# Mutations in an antibody Fv against a bacterial lyase domain protein

The target is a lyase domain protein from bacteria: MIDRYSNPEISKIWELENKFEIWKEIEILACEIRMKRGEVPQEDFQEIKSKAKFNVDEILEIESKVHHDVIAFLTNMNSYIGPAGRHVHYGLTSSDIGDTALCVQMVQAMDLILKKRTR

The starting Fv, numbered sequentially along its heavy (H:) and light (L:) chains: VH: QVQLVQSGAEVKKPGASVKVSCKASGYTFTDYFMNWMRQAPGQGLEWMGWINTDSGDTTYADKFQGRVTFTLDTSISTAYMELSRLRSDDTAVYYCARPTGDPGLGLSGFEIWGQGTLVTVSS VL: DVVMTQSPLSLPVTLGQPASISCRSSQSRKKKPKSWYLHWYLQKPGQSPQLLIYYVSYRASGVPDRFSGSGSGTDFTLKISRVEAEDVGVYYCMQNSVSSSTFGQGTKLEIK

Structure prediction before any mutation:
Amino acid sequence: MIDRYSNPEISKIWELENKFEIWKEIEILACEIRMKRGEVPQEDFQEIKSKAKFNVDEILEIESKVHHDVIAFLTNMNSYIGPAGRHVHYGLTSSDIGDTALCVQMVQAMDLILKKRTR
Amino acid sequence: QVQLVQSGAEVKKPGASVKVSCKASGYTFTDYFMNWMRQAPGQGLEWMGWINTDSGDTTYADKFQGRVTFTLDTSISTAYMELSRLRSDDTAVYYCARPTGDPGLGLSGFEIWGQGTLVTVSS
Amino acid sequence: DVVMTQSPLSLPVTLGQPASISCRSSQSRKKKPKSWYLHWYLQKPGQSPQLLIYYVSYRASGVPDRFSGSGSGTDFTLKISRVEAEDVGVYYCMQNSVSSSTFGQGTKLEIK
């Protein structure tokens, strides 16, 4: 949908690309904390950090079969990370990721609203 | 501590249905898909499908599509497999299995297996 | 669907000697499975299968280091550096995707 009455900067915040970028960052940060606790080998964390990426069209294809957006995202991202991806998402739930990302998106939107009002 | 405990052996006549239960303990049931396999006497392992324990969504192997149904009772951390219109070649040990603690799915290896349920189909 | 072909199907081995089992996956021309979704199981007589190796080369918890896995693309190998009596059983490779999981036919390892 193209909404000619929407602010493009705010609309981008709600796009799938931005959502999945936030999901990726949350998962990487969780792995980093576990590495600092000695639960994830440093080598595996470096592999996760350097190789983590996603492709929105591939995620949507997987989702059409599994009907679960977080699982589809994790499956896609781990296909780029490889075996080190076994550490990703450990101890988290789908709701942990989805709820946290929504809060980040709301903060992003508020920052843009506030920036425009403080000119 | 993590374990899957299945219902006991069953004897069925051709044309009947069987429902095998798989009770999980020691982990959060809805965090992992549940996979189902079977093994006919003297034969290899055969994957039947998975169920998403959070959403209830299922995928069935083509061979079983239309005859198998996976269901859940999340209040007691239990998955069920029902196979209908039984034939003698459905005689097998049926297993439930959970993937490793890695993300998602049945894309990791199956780390935790139930003890198996022998289903015998004979007239 | 992917077809997994194991070789050999029967593997008699002398105690203390090495053993090697190969597994080859078929590939669809439309999509290739990611090679690291390849796992190995041992089913000892009268038992449920147990995970030995996952993601091609990672040993599951409690698996002795005499077991190793390797491979890439379509060709994978499980090696046992020194066969012990407790290693008797049937070995399965498995490759999975979001839509299916496929086991090889099994390799029966037995002591000569």
């Amino acid at each position: 949908m193209i909404d000619r009455y929407s602010n493009p900067e705010i609309s981008k915040i709600w796009e799938l690309e931005n959502k999945f970028e936030i999901w990726k960052e949350i998962e990487i940060l969780a792995c980093e904390i576990r590495m600092k606790r000695g639960e994830v080998p440093q080598e595996d964390f470096q592999e996760i950090k350097s190789k983590a990426k996603f492709n929105v069209d591939e995620i949507l294809e997987i989702e059409s079969k599994v009907h679960h957006d977080v699982i589809a995202f994790l499956t896609n991202m781990n296909s780029y990370i490889g075996p080190a991806g076994r550490h990703v998402h450990y101890g988290l739930t789908s709701s942990d990721i989805g709820d946290t990302a929504l809060c980040v998106q709301m903060v992003q939107a508020m920052d843009l609203i506030l920036k425009k009002r403080t000119r | 501590q993590v374990q899957l405990v299945q219902s006991g052996a069953e004897v069925k006549k051709p044309g009947a249905s069987v429902k095998v239960s798989c009770k999980a303990s020691g982990y959060t049931f809805t965090d992992y898909f549940m996979n189902w396999m079977r093994q006919a006497p003297g034969q290899g392992l055969e994957w039947m499908g998975w169920i998403n324990t959070d959403s209830g969504d299922t995928t069935y192997a083509d061979k079983f599509q239309g005859r198998v149904t996976f269901t859940l009772d999340t209040s007691i951390s239990t998955a069920y497999m029902e196979l209908s219109r039984l034939r003698s070649d459905d005689t097998a040990v049926y297993y439930c299995a959970r993937p490793t603690g890695d993300p998602g799915l049945g894309l990791s290896g199956f780390e935790i297996w139930g003890q198996g349920t022998l289903v015998t189909v004979s007239s | 669907d992917v077809v997994m072909t194991q070789s050999p199907l029967s593997l008699p081995v002398t105690l203390g000697q090495p053993a090697s089992i190969s597994c080859r996956s078929s590939q669809s021309r439309k999509k290739k499975p990611k090679s690291w979704y390849l796992h190995w199981y041992l089913q000892k007589p009268g038992q449920s299968p147990q995970l030995l190796i996952y993601y091609v080369s990672y040993r599951a918890s409690g698996v002795p280091d005499r077991f190793s896995g390797s491979g890439s693309g379509t060709d994978f190998t499980l090696k046992i550096s020194r066969v012990e009596a407790e290693d008797v059983g049937v070995y399965y490779c498995m490759q999975n995707s979001v839509s299916s999981s496929t086991f090889g036919q099994g390799t029966k390892l037995e002591i000569k």

All structures and effects on binding described here are computed predictions, not laboratory measurements.

## Trial 1: H:G101M/L:Y58K

Predicted binding deteriorates after H:G101M/L:Y58K. In the starting design, H:G101 in CDR-H3 only grazes target R86, while the framework residue L:Y58 rests against target P83. The variant cannot be placed reliably on the target, so its contacts are unknown and neither mutation can be singled out. The starting design remains the baseline.

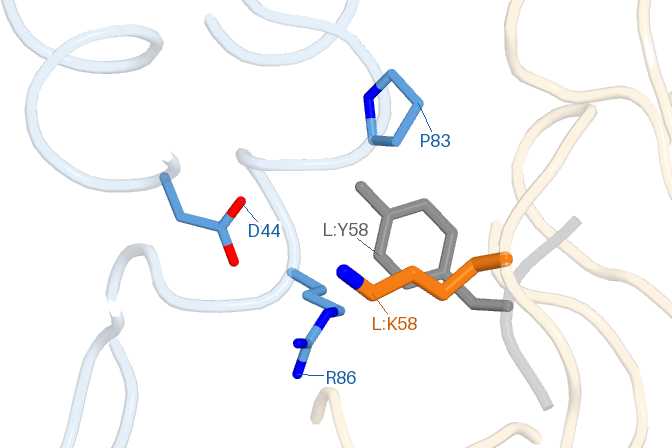
L:Y58K near target D44, P83 and R86, with the old side chain gray, the new one orange and target residues blue. Only one of the repeated predictions is pictured each time, with dashes for its possible hydrogen bonds; a bond that most other predictions lack is treated as absent in the text.

## Trial 2: L:Y58D

The call for L:Y58D is that predicted binding is down. No dependable pose emerges, but this mutation stands alone. Aromatic rings stack well on proline, so a short, charged aspartate probably makes a poor substitute against target P83. The baseline keeps its tyrosine.

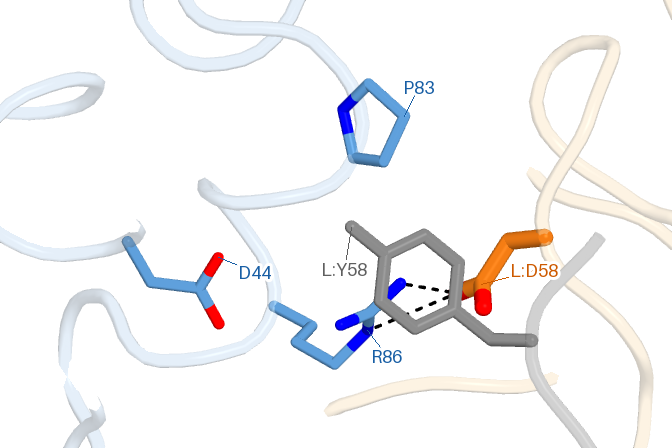
L:Y58D with target D44, P83 and R86.

## Trial 3: H:D102Q/L:Y37L

For H:D102Q/L:Y37L, the computed binding outlook is likely negative. Beforehand, H:D102 in CDR-H3 brushes target R86, and framework L:Y37 lightly touches target T75, N78 and S79. These marginal contacts do not explain the decline, and the variant's pose is uncertain. Neither mutation is kept.

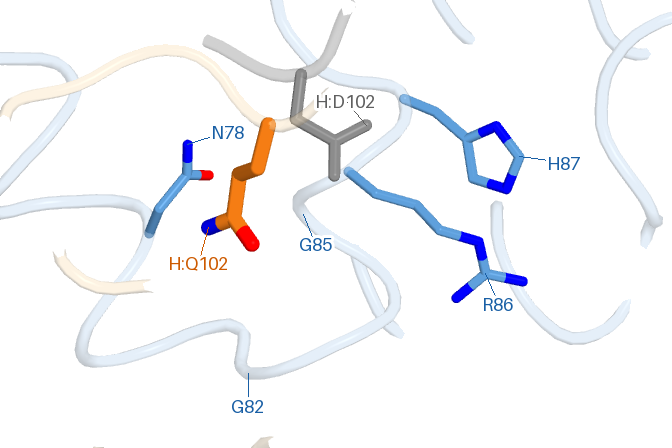
H:D102Q with target N78, G82, G85, R86 and H87.

## Trial 4: H:T59Q/L:Y58Q

The predicted verdict on H:T59Q/L:Y58Q is detrimental. H:T59 in CDR-H2 only just reaches target K65, whereas L:Y58 covers target P83. There is no trustworthy pose for the variant. Losing the ring is a plausible cause, as in trial 2, though H:T59Q may contribute. The baseline stands.

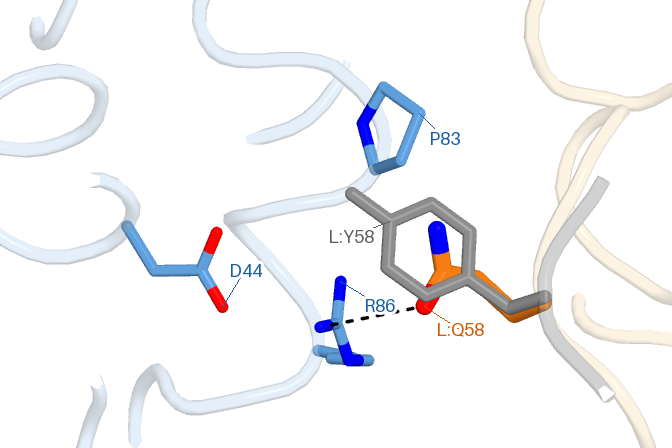
L:Y58Q with target D44, P83 and R86.

## Trial 5: H:D102P/H:G106L

The takeaway for H:D102P/H:G106L is that predicted binding improves greatly. Both positions lie in CDR-H3. Where H:D102 skimmed target R86, the proline sits against Y90 in a target loop. H:G106 had no lasting contact, but the leucine meets I71 on a target helix. The pose also shifts, and H:L105 now leans on target R86.

Both new side chains offer nonpolar surface to largely nonpolar partners, and adding proline while removing glycine may also stiffen CDR-H3. Their shares of the gain cannot be separated. Both enter the baseline.

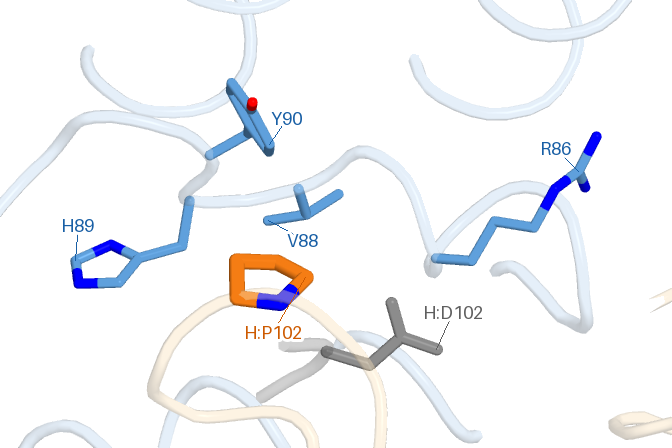
H:D102P with target R86, V88, H89 and Y90, the old binder overlaid on the new pose.

## Trial 6: L:Y58W/L:V98G

Compared with the baseline, L:Y58W/L:V98G is predicted to reduce affinity sharply. In the shifted pose, L:Y58 lies against target P83 and R86 and hydrogen-bonds to the latter, while L:V98 in CDR-L3 nestles against target I62 and K65.

The variant yields no reliable pose. Glycine removes the valine's packing surface, and tryptophan is bulkier than tyrosine and lacks its hydroxyl, so either change could be costly. Both are dropped.

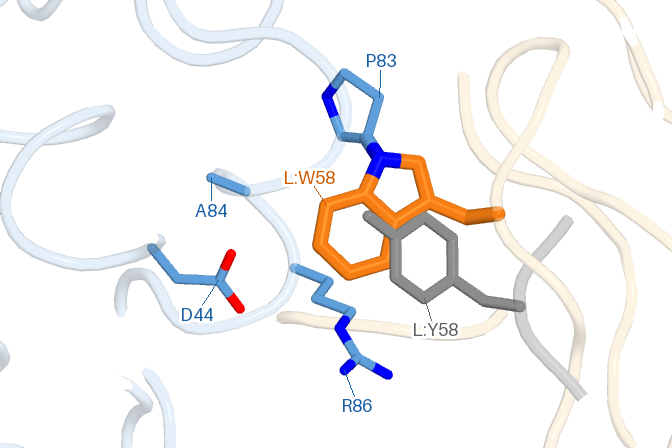
L:Y58W with target D44, P83, A84 and R86.

## Trial 7: H:D57W

Modelled binding improves after H:D57W. The aspartate in CDR-H2 already contacts H67 in a target loop. Tryptophan keeps that contact and adds a hydrogen bond to the backbone of target K65. Its broad ring suits a histidine neighbour and carries an NH donor that aspartate lacks, which may account for the gain. H:D57W joins the baseline.

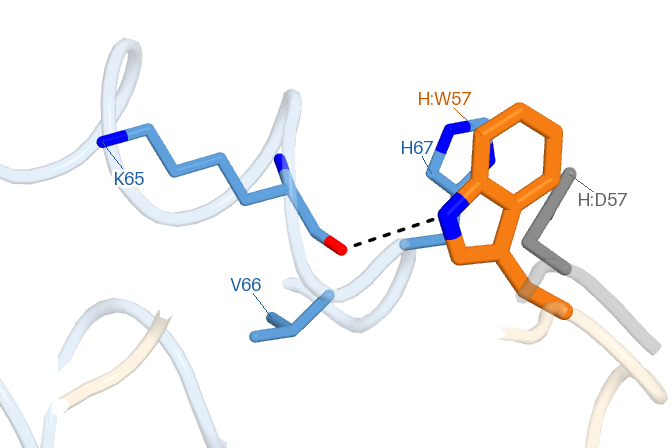
H:D57W with target K65, V66 and H67.

## Trial 8: H:L105Y

The call for H:L105Y is that expected binding is down. The CDR-H3 leucine rests on target R86. Tyrosine instead hydrogen-bonds to target N78 and the backbone of target G85 and V88, while H:L106 gains contact with target V66.

The added contacts do not explain the loss. One possibility is that burying a hydroxyl and fitting a larger ring cost more than the bonds return. Leucine stays.

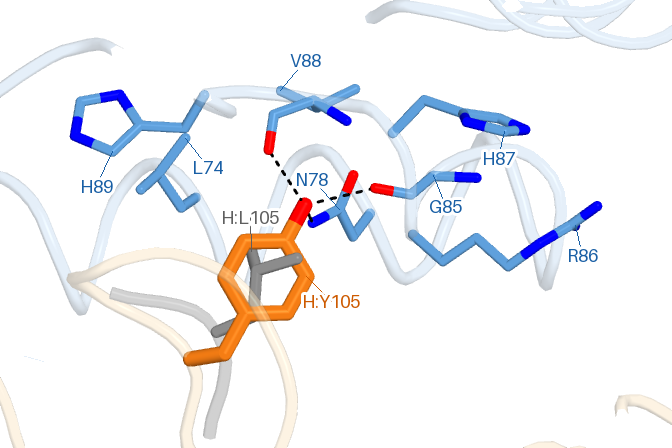
H:L105Y among target residues including N78, G85, R86 and V88.

## Trial 9: H:W50Y/L:W36V

For H:W50Y/L:W36V, the predicted binding outlook is strongly negative. H:W50 in CDR-H2 presses on target V66, whereas tyrosine only grazes target K65 and V66. Framework L:W36 spans target S79, G82 and P83, whereas valine makes no consistent contact.

Elsewhere, H:W57 loses its bond to the target K65 backbone and L:Y55 leaves target R86, although H:P102 and H:P103 gain packing on target R86 and H89, respectively. The smaller side chains probably leave surface uncovered, but their separate costs are unknown. Both tryptophans stay.

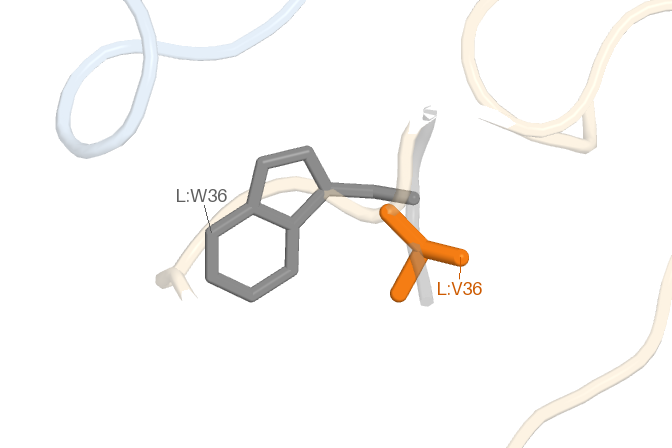
L:W36V, with the old binder overlaid on the new pose and no target residue near enough to draw.

## Trial 10: L:S99N

The computed verdict on L:S99N is inconsequential. At this CDR-L3 position, serine and asparagine alike make only glancing contact with target K65. Exchanging small polar side chains at the rim of the interface seems to matter little, and the baseline is unchanged.

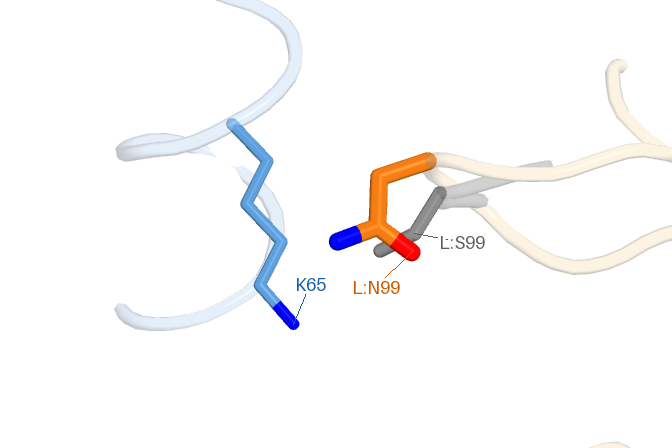
L:S99N beside target K65.

## Trial 11: H:W57G

The takeaway for H:W57G is that predicted binding deteriorates. Glycine gives up the bond to the target K65 backbone and scarcely reaches target H67. H:T59 picks up a bond to that same backbone without rescuing the variant, which suggests that the ring's packing matters too. The baseline retains H:W57.

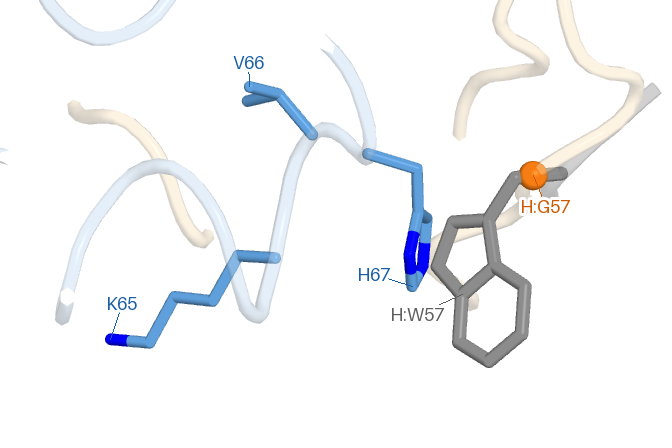
H:W57G with target K65, V66 and H67.

## Trial 12: H:S55I

Compared with the baseline, H:S55I is predicted to preserve affinity. In CDR-H2, isoleucine turns the serine's faint touch on target H67 into real packing. That histidine is already engaged by H:W57, so further cover may add little. The mutation is not carried forward.

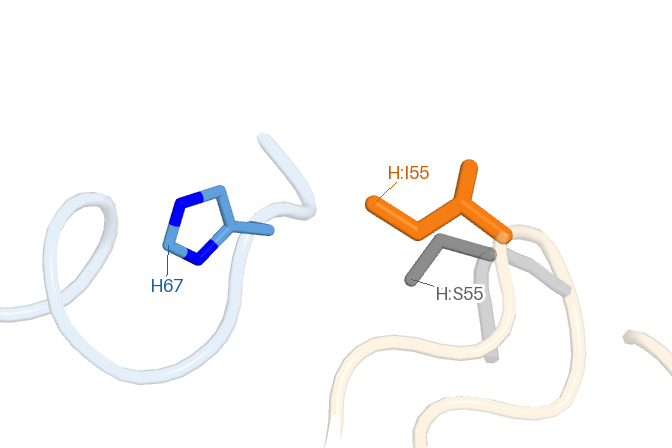
H:S55I beside target H67.

## Trial 13: H:F33S/H:L107Y

Predicted binding deteriorates severely after H:F33S/H:L107Y. H:F33 in CDR-H1 bridges target V66 and I71, a hydrophobic patch that the small, polar serine does not hold. In CDR-H3, H:L107 and its tyrosine replacement both merely brush target T75.

H:W50 also loses target V66, and H:N52 loses its hydrogen bonds to the backbone of target V66 and H67, although H:W57 gains contact with that valine. This pattern points toward H:F33S, but no variant isolates it. The baseline stands.

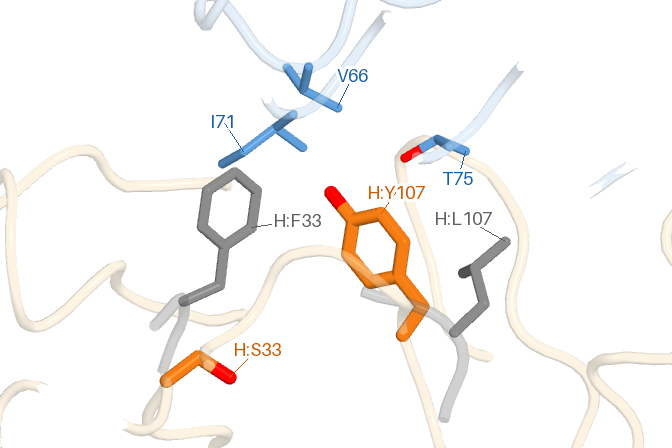
H:F33S/H:L107Y with target V66, I71 and T75.

## Trial 14: H:W57G/H:L105Y

The call for H:W57G/H:L105Y is that predicted binding is far down. Glycine again forfeits the target K65 backbone bond and most contact with target H67. Where leucine lay against target R86, tyrosine packs along target G85, R86 and V88 and repeats its hydrogen bonds from trial 8. Each mutation is unfavorable alone, and their penalties appear to accumulate. Neither is kept.

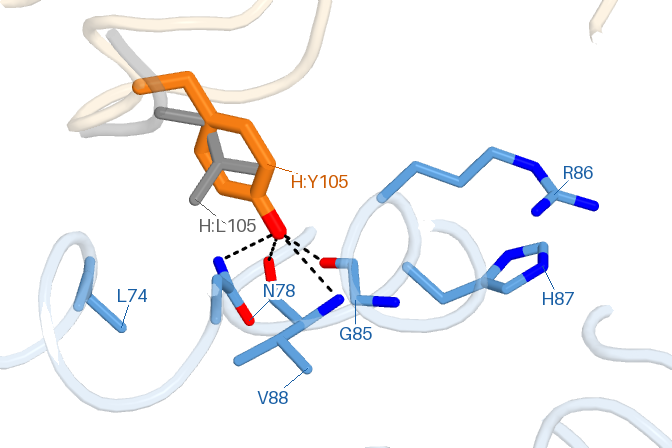
H:L105Y with target L74, N78, G85, R86, H87 and V88.

## The best design: H:D57W/H:D102P/H:G106L

The best design carries the mutations from trials 5 and 7. It is predicted to bind far better than the start, with moderate confidence in the modelled interface.

Its sequence: VH: QVQLVQSGAEVKKPGASVKVSCKASGYTFTDYFMNWMRQAPGQGLEWMGWINTDSGWTTYADKFQGRVTFTLDTSISTAYMELSRLRSDDTAVYYCARPTGPPGLLLSGFEIWGQGTLVTVSS VL: DVVMTQSPLSLPVTLGQPASISCRSSQSRKKKPKSWYLHWYLQKPGQSPQLLIYYVSYRASGVPDRFSGSGSGTDFTLKISRVEAEDVGVYYCMQNSVSSSTFGQGTKLEIK

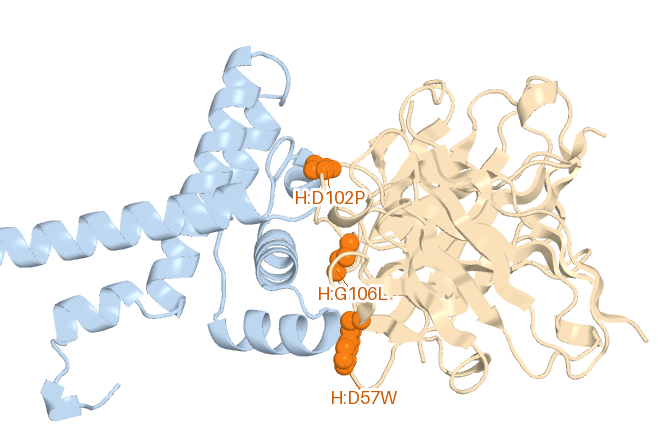
The whole final complex, with the target pale blue, the binder pale orange and the side chains of H:D57W/H:D102P/H:G106L as orange spheres.

## What this target wants from a binder

Around target K65, V66, H67 and I71, the predictions favor large aromatic side chains at H:F33, H:W50 and H:W57, with polar H:N52 bonding to the target backbone. Of these, only H:W57 is tested alone. They also favor the nonpolar pair H:P102 and H:L106, the proline against target H89 and Y90 and the leucine against target I71, along with leucine over tyrosine at H:L105.

On the light chain, aromatic L:W36, L:Y54, L:Y55 and L:Y58 cover the patch formed by target S79, G82, P83 and R86, while L:V98 supplies compact hydrophobic packing against target I62 and K65.

The predictions argue against shrinking the aromatic anchors or trading L:Y58 for a charged residue, most clearly aspartate. Changes at H:S55 and L:S99 make little difference in the variants tried. Extra hydrogen bonds do not by themselves promise stronger predicted binding, and the favored design is one that keeps its aromatic and nonpolar packing intact.